# Varying an antibody against a cold shock protein

The target is a cold shock protein of the CspA family from Actinomycetota. The site lies toward its C-terminus, on helices and the loop between them.

Target sequence: MPSGRVKWFSLEKGFGFISNDEGEDVYLAAAALPEGVATVKPGTKLEFSIADGRRGPQALSVSIVEAPPTMSTGSRGKNDDLAAMIEDTIKILDRYSNSLRSGRATSADAERLAKVLRGIASQVDGN

Starting antibody Fv: VH: QVQLQESGPGLVKPSETLSLTCTVSGFSISENELHWVRQAPGKGLEWLGVIFKGGGTSYNTPFTSRLTISVDTSKNQFSLKLSSVTAADTAVYYCARSDDDDNYHWGQGTLVTVSS VL: EIVLTQSPDFQSVTPKEKVTITCRASQSVLQYLHWYQQKPDQSPKLLIKHASELESGIPSRFSGSGSGTDFTLTINSLEAEDAATYYCQQSLFSEITFGQGTKLEIK

Folding the sequences together gives this model.
């Protein structure tokens, strides 16, 4: 069976793409994911069938071959991963707040923090 | 195609200022983060500093008193000046750019030797 | 300052075997951890960004995992061309840091 790695996946939009070494990126619909799997992280290795779709090649019959150790396949595992990310974010925000109070925060740090917060919002929304 | 190329003197005398220029193509210099990184012979990579899209800079702490990074948008160039150099500043110097998606592209590097 | 510590510093590996390199951050960097390959006399080449996103043109035998403070680069079925020094790099805030490097040699 063809295999590839998740390039990106958006839970909010309900689709993503798989990097294919031998051809075009392959469209991955949320409906093609295994039962009990709501999302997949970038870099997850999948095996799948390919069908021609209106938007090019599309993945069917998807299975997870190599998942990161933190890969969630259910609500409990997903909630634990989200909780860990939130805990890290709280620490990051605390460090930034201290930098603001001490006058050490730079416009560069503000740009990076804004990017981080946008990424966290996407993760909370299920992107 | 994104390209970066370092240029400048290969030999600098101690106590003088090391000055390098990075000429870029394939991206908008004003919409990217622009980095300088060096590597002493046989050693690891050492980040020197970055200049952000708005002109703000962040320098690695040991270099804050000696390092200046600047941009010339009209020439598609950004530059490094490192003052008061010693033999410890002998290294291959790389310029690099990163975009908002953390896509990093590097120049070929140029060796700068600090010697009398 | 966020310190990145790689392990091992050096590894001699038989072709076709699996290689694992770790990078540990002194503070959480979320997914803002990237992996580079550097061959002698060449500039660093980005392999993986955001912990696990494989760059275009990089062979699928390379993979990355982890988040927060503990990260892993894996090379499945090592090829002779993979002999190089590997670096992790973090970009959480404006101060960028690199790991000390891991040199891989072929036995």
């Amino acid at each position: 069976m063809p295999s590839g790695r998740v390039k990106w996946f958006s839970l909010e939009k309900g689709f993503g793409f798989i990097s294919n070494d031998e051809g075009e990126d392959v469209y991955l619909a949320a409906a093609a994911l295994p039962e009990g799997v709501a999302t997949v992280k970038p870099g997850t290795k999948l095996e799948f069938s390919i069908a021609d779709g209106r938007r090019g090649p599309q993945a069917l019959s998807v299975s997870i071959v190599e998942a990161p150790p933190t890969m969630s396949t259910g609500s409990r595992g997903k909630n634990d991963d989200l909780a860990a990310m939130i805990e890290d974010t709280i620490k990051i925000l605390d460090r930034y707040s201290n930098s603001l109070r001490s006058g050490r925060a730079t416009s560069a740090d503000a740009e990076r923090l804004a990017k981080v917060l946008r990424g966290i919002a996407s993760q909370v929304d299920g992107n | 195609q994104v390209q970066l190329q370092e240029s400048g003197p290969g030999l600098v005398k101690p106590s003088e200022t090391l000055s390098l220029t990075c000429t870029v193509s394939g991206f908008s210099i004003s919409e990217n983060e622009l980095h300088w990184v060096r590597q002493a012979p046989g050693k690891g990579l050492e980040w020197l500093g970055v200049i952000f899209k708005g002109g703000g800079t962040s320098y690695n702490t040991p270099f804050t008193s000696r390092l200046t990074i600047s941009v010339d948008t009209s020439k598609n160039q950004f530059s490094l000046k490192l003052s008061s150099v010693t033999a410890a500043d002998t290294a291959v110097y790389y310029c690099a750019r990163s975009d908002d998606d953390d896509n990093y592209h590097w120049g070929q590097g140029t060796l700068v030797t600090v010697s009398s | 300052e966020i310190v990145l510590t790689q392990s091992p510093d050096f590894q001699s590996v038989t072709p076709k075997e699996k290689v694992t390199i770790t990078c540990r951050a002194s503070q959480s960097v979320l997914q803002y951890l990237h992996w580079y390959q550097q061959k002698p006399d060449q500039s660093p080449k980005l392999l993986i960004k955001h912990a696990s996103e494989l760059e275009s043109g990089i062979p699928s035998r390379f993979s990355g995992s982890g988040s927060g403070t503990d990260f892993t680069l894996t090379i499945n079925s090592l090829e002779a061309e993979d002999a190089a020094t590997y670096y992790c790099q973090q970009s959480l805030f404006s101060e960028i840091t690199f790991g000390q490097g891991t040199k891989l040699e072929i036995k």

Numbering runs sequentially along each chain. Antibody residues are marked heavy or light, and all others belong to the target. The site mixes hydrophobic residues, such as I92 and V116, with charged ones, such as E111, R112 and K115.

All structures and outcomes here come from prediction rather than measurement. Each candidate makes one change to the parent, the best design so far, and is compared with it.

## Heavy F52→D

Heavy F52, in CDR-H2, rests against target A108 and R112. With aspartate in its place, binding to the target rises, per the model, and this candidate becomes the parent.

Heavy D52 still touches A108 and hydrogen-bonds to its backbone and to S107. The pose shifts, and heavy D102 replaces heavy E33 as the salt-bridge partner of R112. Removing the bulky ring may matter as much as adding the hydrogen bonds.

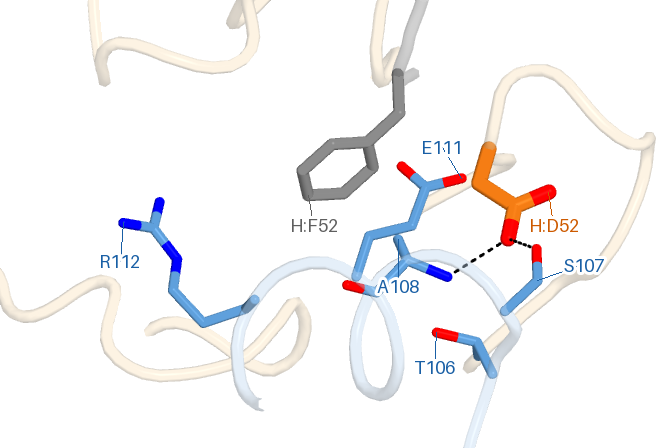
Heavy F52→D, with the old side chain gray, the new one orange, and target T106, S107, A108, E111 and R112 blue. The close-ups each come from a single predicted structure, whose polar contacts are dashed; the description keeps to bonds found in a majority of the models.

## Heavy E33→Y

In the parent, heavy E33 of CDR-H1 lies against target A108. The predicted interaction benefits from tyrosine, and the change is carried forward.

Heavy Y33 keeps that contact and hydrogen-bonds to E111, while light S91 regains a backbone hydrogen bond with R112. A neutral donor probably suits the acidic E111 better than another carboxylate does.

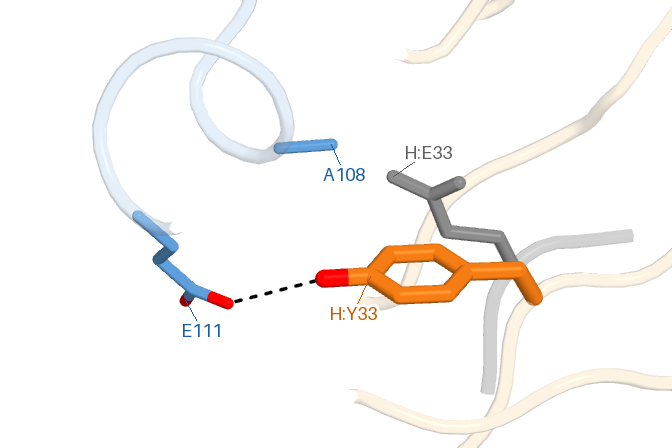
Heavy E33→Y beside target A108 and E111.

## Light S91→D

Light S91, in CDR-L3, makes a backbone hydrogen bond with target R112. Computed affinity following the change to aspartate turns out about the same, so the parent stays.

Light D91 keeps the bond and adds a salt bridge to R112 as the pose shifts. The cost of removing water from the new charge may cancel that attraction.

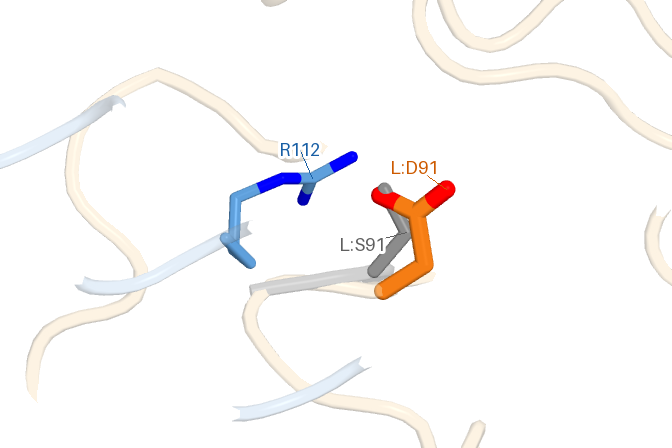
Light S91→D beside target R112, with the parent laid onto the new pose.

## Heavy K53→Y

Heavy K53, in CDR-H2, forms a salt bridge with target E111. Once it becomes tyrosine, the antibody is expected to grip about as tightly as the parent does, and lysine is retained.

Heavy Y53 hydrogen-bonds to the same glutamate, apparently a fair exchange for the charge pair.

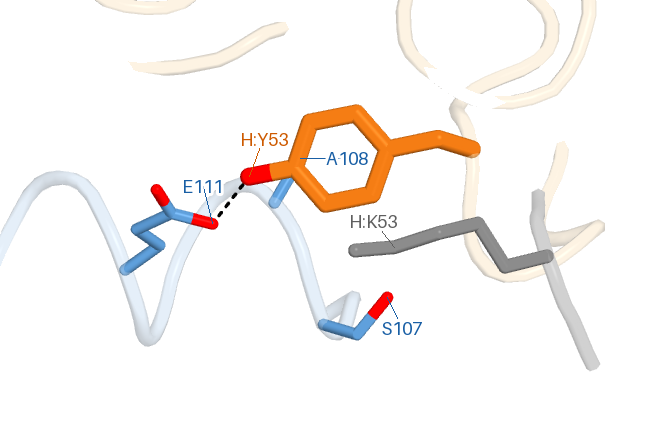
Heavy K53→Y near target S107, A108 and E111.

## Heavy D100→P

Heavy D100, in CDR-H3, makes a backbone hydrogen bond with target K115 and sits near the like charge of E111. With proline, modelled binding holds steady, and the parent stands.

Heavy P100 leans on K115 and makes a backbone hydrogen bond with R112, while heavy D52 gains bonds to the S107 and A108 backbone. The contacts do not explain why these gains and the relief of repulsion bring no advantage.

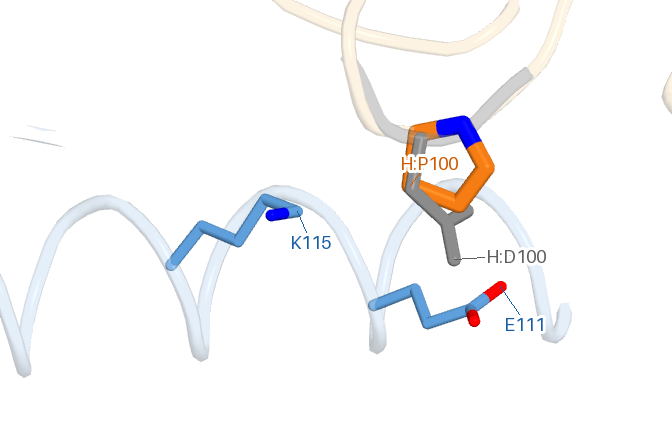
Heavy D100→P near target E111 and K115, with the parent laid onto the new pose.

## Light F93→A

Light F93, in CDR-L3, nestles among target I92, Y96, D109 and R112. The predicted interaction suffers greatly in the alanine candidate, which is set aside.

Light A93 makes no lasting contact. The pose shifts, separating heavy Y33 from A108 and breaking the salt bridge from heavy K53 to E111. The ring seems to position the whole Fv by filling a space that a methyl group cannot.

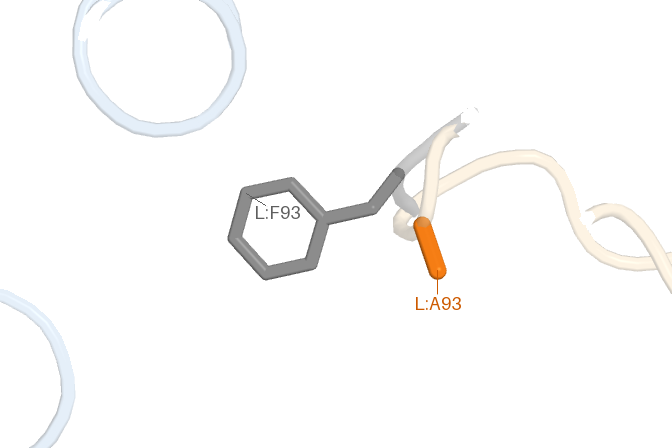
Light F93→A, with the parent laid onto the new pose and no target residue near enough to draw.

## Light Y32→G

Light Y32, in CDR-L1, lies against target R112 and V116. Computed affinity with glycine turns out far lower, so tyrosine stays.

The candidate yields no reliable complex from which to read contacts. Glycine presumably removes the packing surface and may also loosen the loop.

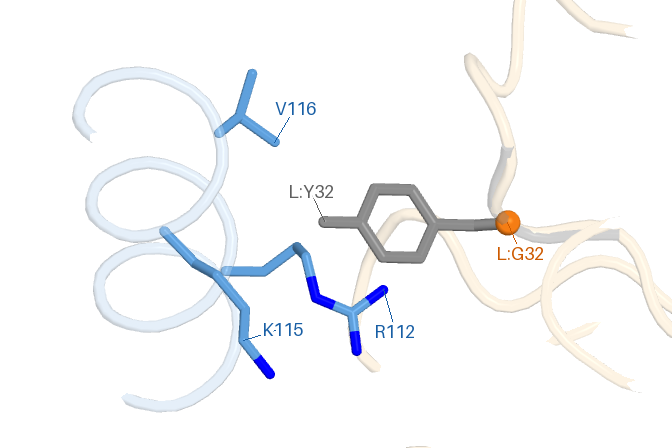
Light Y32→G, laid onto the parent's pose, with target R112, K115 and V116.

## Heavy G56→D

Heavy G56, in CDR-H2, has no consistent contact with the target. Once it becomes aspartate, the antibody is expected to grip more tightly, and this candidate is the new parent.

Heavy D56 touches T106 and hydrogen-bonds to the side chain and backbone of S107. Heavy D52 also gains bonds to the S107 and A108 backbone. Here the target's loop enters a helix, and the exposed backbone NH groups typical of a helix's first turn probably welcome a carboxylate.

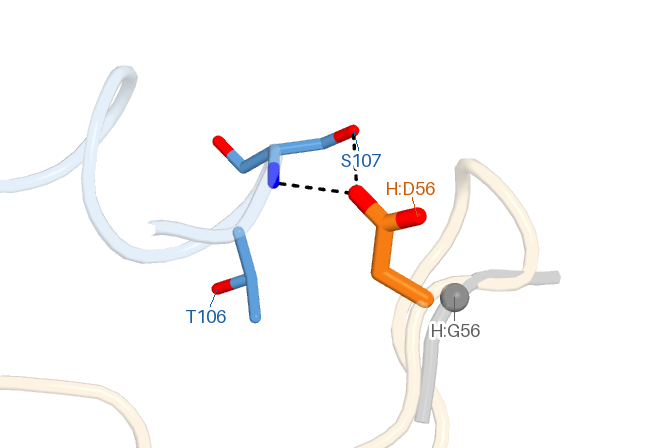
Heavy G56→D beside target T106 and S107, with the previous parent laid onto the new pose.

## Light L92→D

Light L92, in CDR-L3, contacts target I92 and makes a backbone hydrogen bond with R112. With aspartate, binding drops sharply, per the model, and the change is discarded.

The antibody can no longer be placed with confidence. A likely cause is the penalty for pressing a charge against hydrophobic target I92.

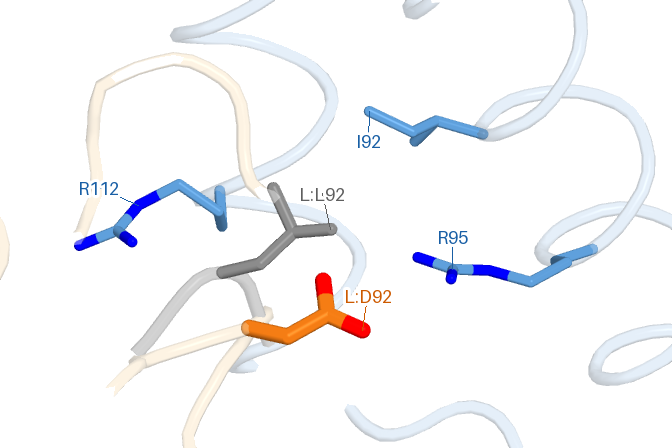
Light L92→D, laid onto the parent's pose, with target I92, R95 and R112.

## Heavy D56→H

Heavy D56 touches target T106 and hydrogen-bonds to S107. The modelled interaction suffers with histidine, so aspartate remains.

Heavy H56 still reaches T106 but loses the bonds to S107, and heavy D52 loses its bonds to the target backbone. Packing alone appears unable to replace this polar network.

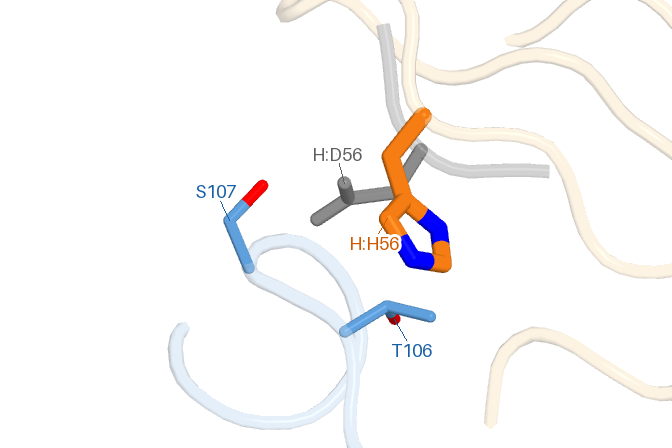
Heavy D56→H beside target T106 and S107.

## Light Y32→W

Light Y32 presents its ring to target R112 and V116. Predicted affinity following the change to tryptophan turns out lower, and the parent is kept.

Light W32 touches both residues and K115 as well, but heavy D100 loses its backbone hydrogen bond with R112. The larger ring may disturb the neighboring fit, so more contact need not be an improvement.

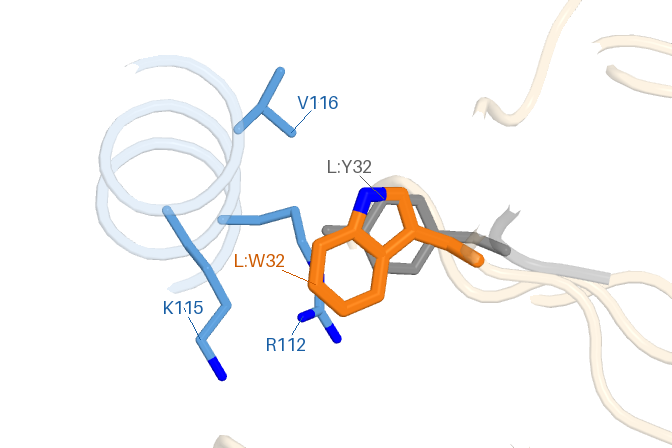
Light Y32→W with target R112, K115 and V116.

## Heavy D101→Y

Heavy D101, in CDR-H3, forms a salt bridge with target K115. Once tyrosine replaces it, the antibody is expected to grip far more loosely than the parent, which stays.

Heavy Y101 only grazes K115, and heavy D52 and heavy D56 both lose their bonds to the S107 backbone. The charge pair probably steadies the heavy chain beyond its own loop.

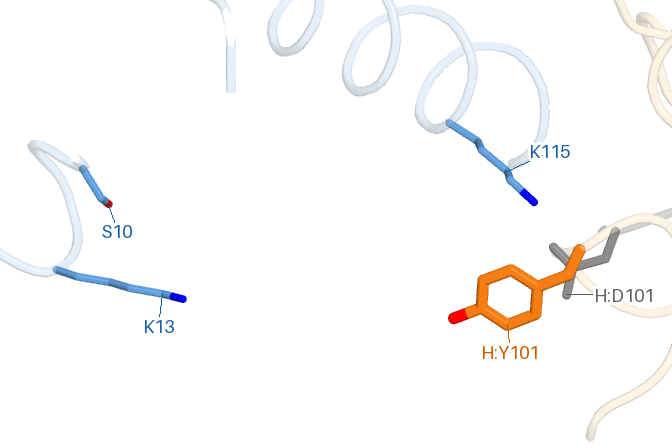
Heavy D101→Y with target S10, K13 and K115.

## Light S28→A

Light S28, in CDR-L1, touches target D88 and hydrogen-bonds to it. With alanine, modelled binding holds steady, and the change is not adopted.

Light A28 still touches D88 and makes a backbone hydrogen bond with R95. The lost hydroxyl bond seems either minor or compensated.

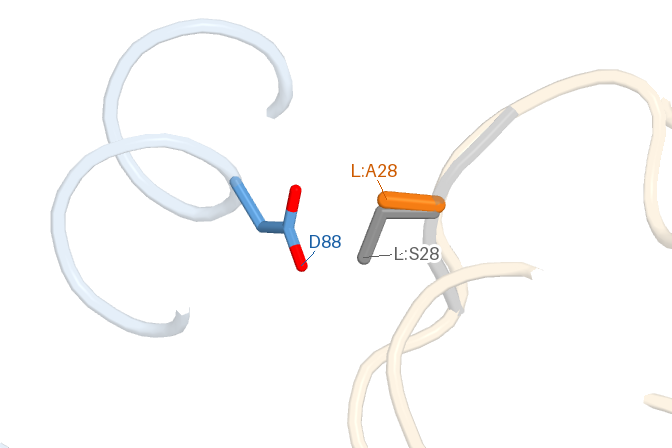
Light S28→A beside target D88, with the parent laid onto the new pose.

## Heavy D52→L

Heavy D52 rests on target A108 and hydrogen-bonds to the S107 and A108 backbone. The predicted interaction is essentially unaffected by leucine, so the parent stands.

Heavy L52 fits against T106 and A108, and light S94 gains a hydrogen bond to T106, while heavy D56 loses its contacts with T106 and S107. The new contacts apparently offset the lost network, suggesting that size matters more than charge at heavy position 52.

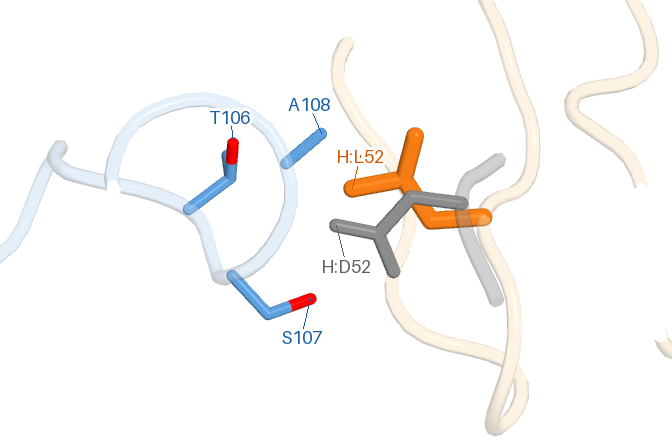
Heavy D52→L near target T106, S107 and A108.

## Heavy D56→Y

In the parent, heavy D56 engages target T106 and S107. Computed affinity with tyrosine turns out lower, and aspartate is kept.

Heavy Y56 finds no stable contact, and heavy D52 again loses its bonds to the target backbone. As with histidine, a ring seems a poor substitute for a small carboxylate here.

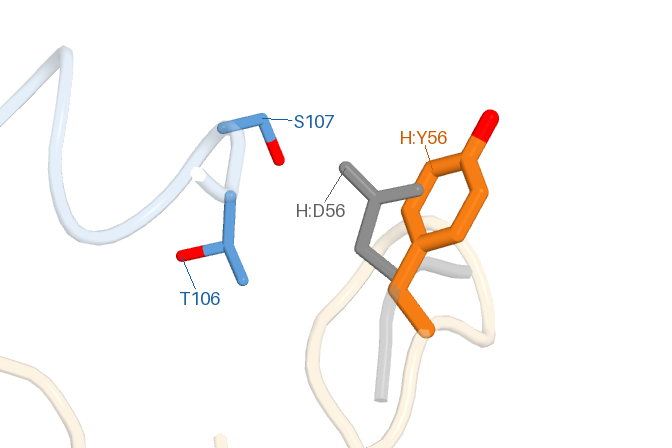
Heavy D56→Y with target T106 and S107.

## Heavy E33→Y, F52→D and G56→D together

The best design of the series carries these three changes. It is predicted to bind far better than the starting antibody, with a confidently modelled interface.

Final sequence: VH: QVQLQESGPGLVKPSETLSLTCTVSGFSISENYLHWVRQAPGKGLEWLGVIDKGGDTSYNTPFTSRLTISVDTSKNQFSLKLSSVTAADTAVYYCARSDDDDNYHWGQGTLVTVSS VL: EIVLTQSPDFQSVTPKEKVTITCRASQSVLQYLHWYQQKPDQSPKLLIKHASELESGIPSRFSGSGSGTDFTLTINSLEAEDAATYYCQQSLFSEITFGQGTKLEIK

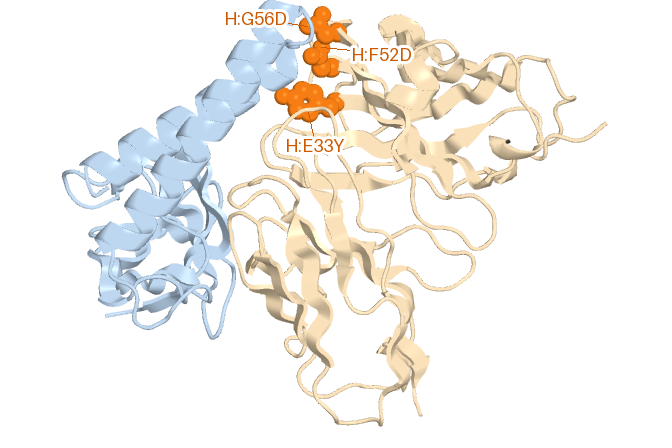
The final complex, with the target pale blue, the antibody pale orange, and side chains that differ from the start as orange spheres.

On the light chain, the predictions favor hydrophobic packing: light L92 and light F93 against target I92, and light Y32 against R112 and V116. They disfavor stripping away either ring, enlarging light Y32 to tryptophan, or making light L92 acidic.

On the heavy chain, they favor well-placed polar groups: heavy D101 paired with target K115, heavy Y33 bonded to E111, and heavy D56 at the helix start around S107. Aspartate and leucine serve about equally at heavy position 52. Aromatic rings are best avoided at heavy positions 52, 56 and 101.

Heavy positions 53 and 100 and light positions 28 and 91 tolerate the changes tried, with no predicted gain even from an extra salt bridge. The predictions favor preserving the light-chain packing and the charge pair with target K115, while keeping side chains compact where the target's loop meets its helix.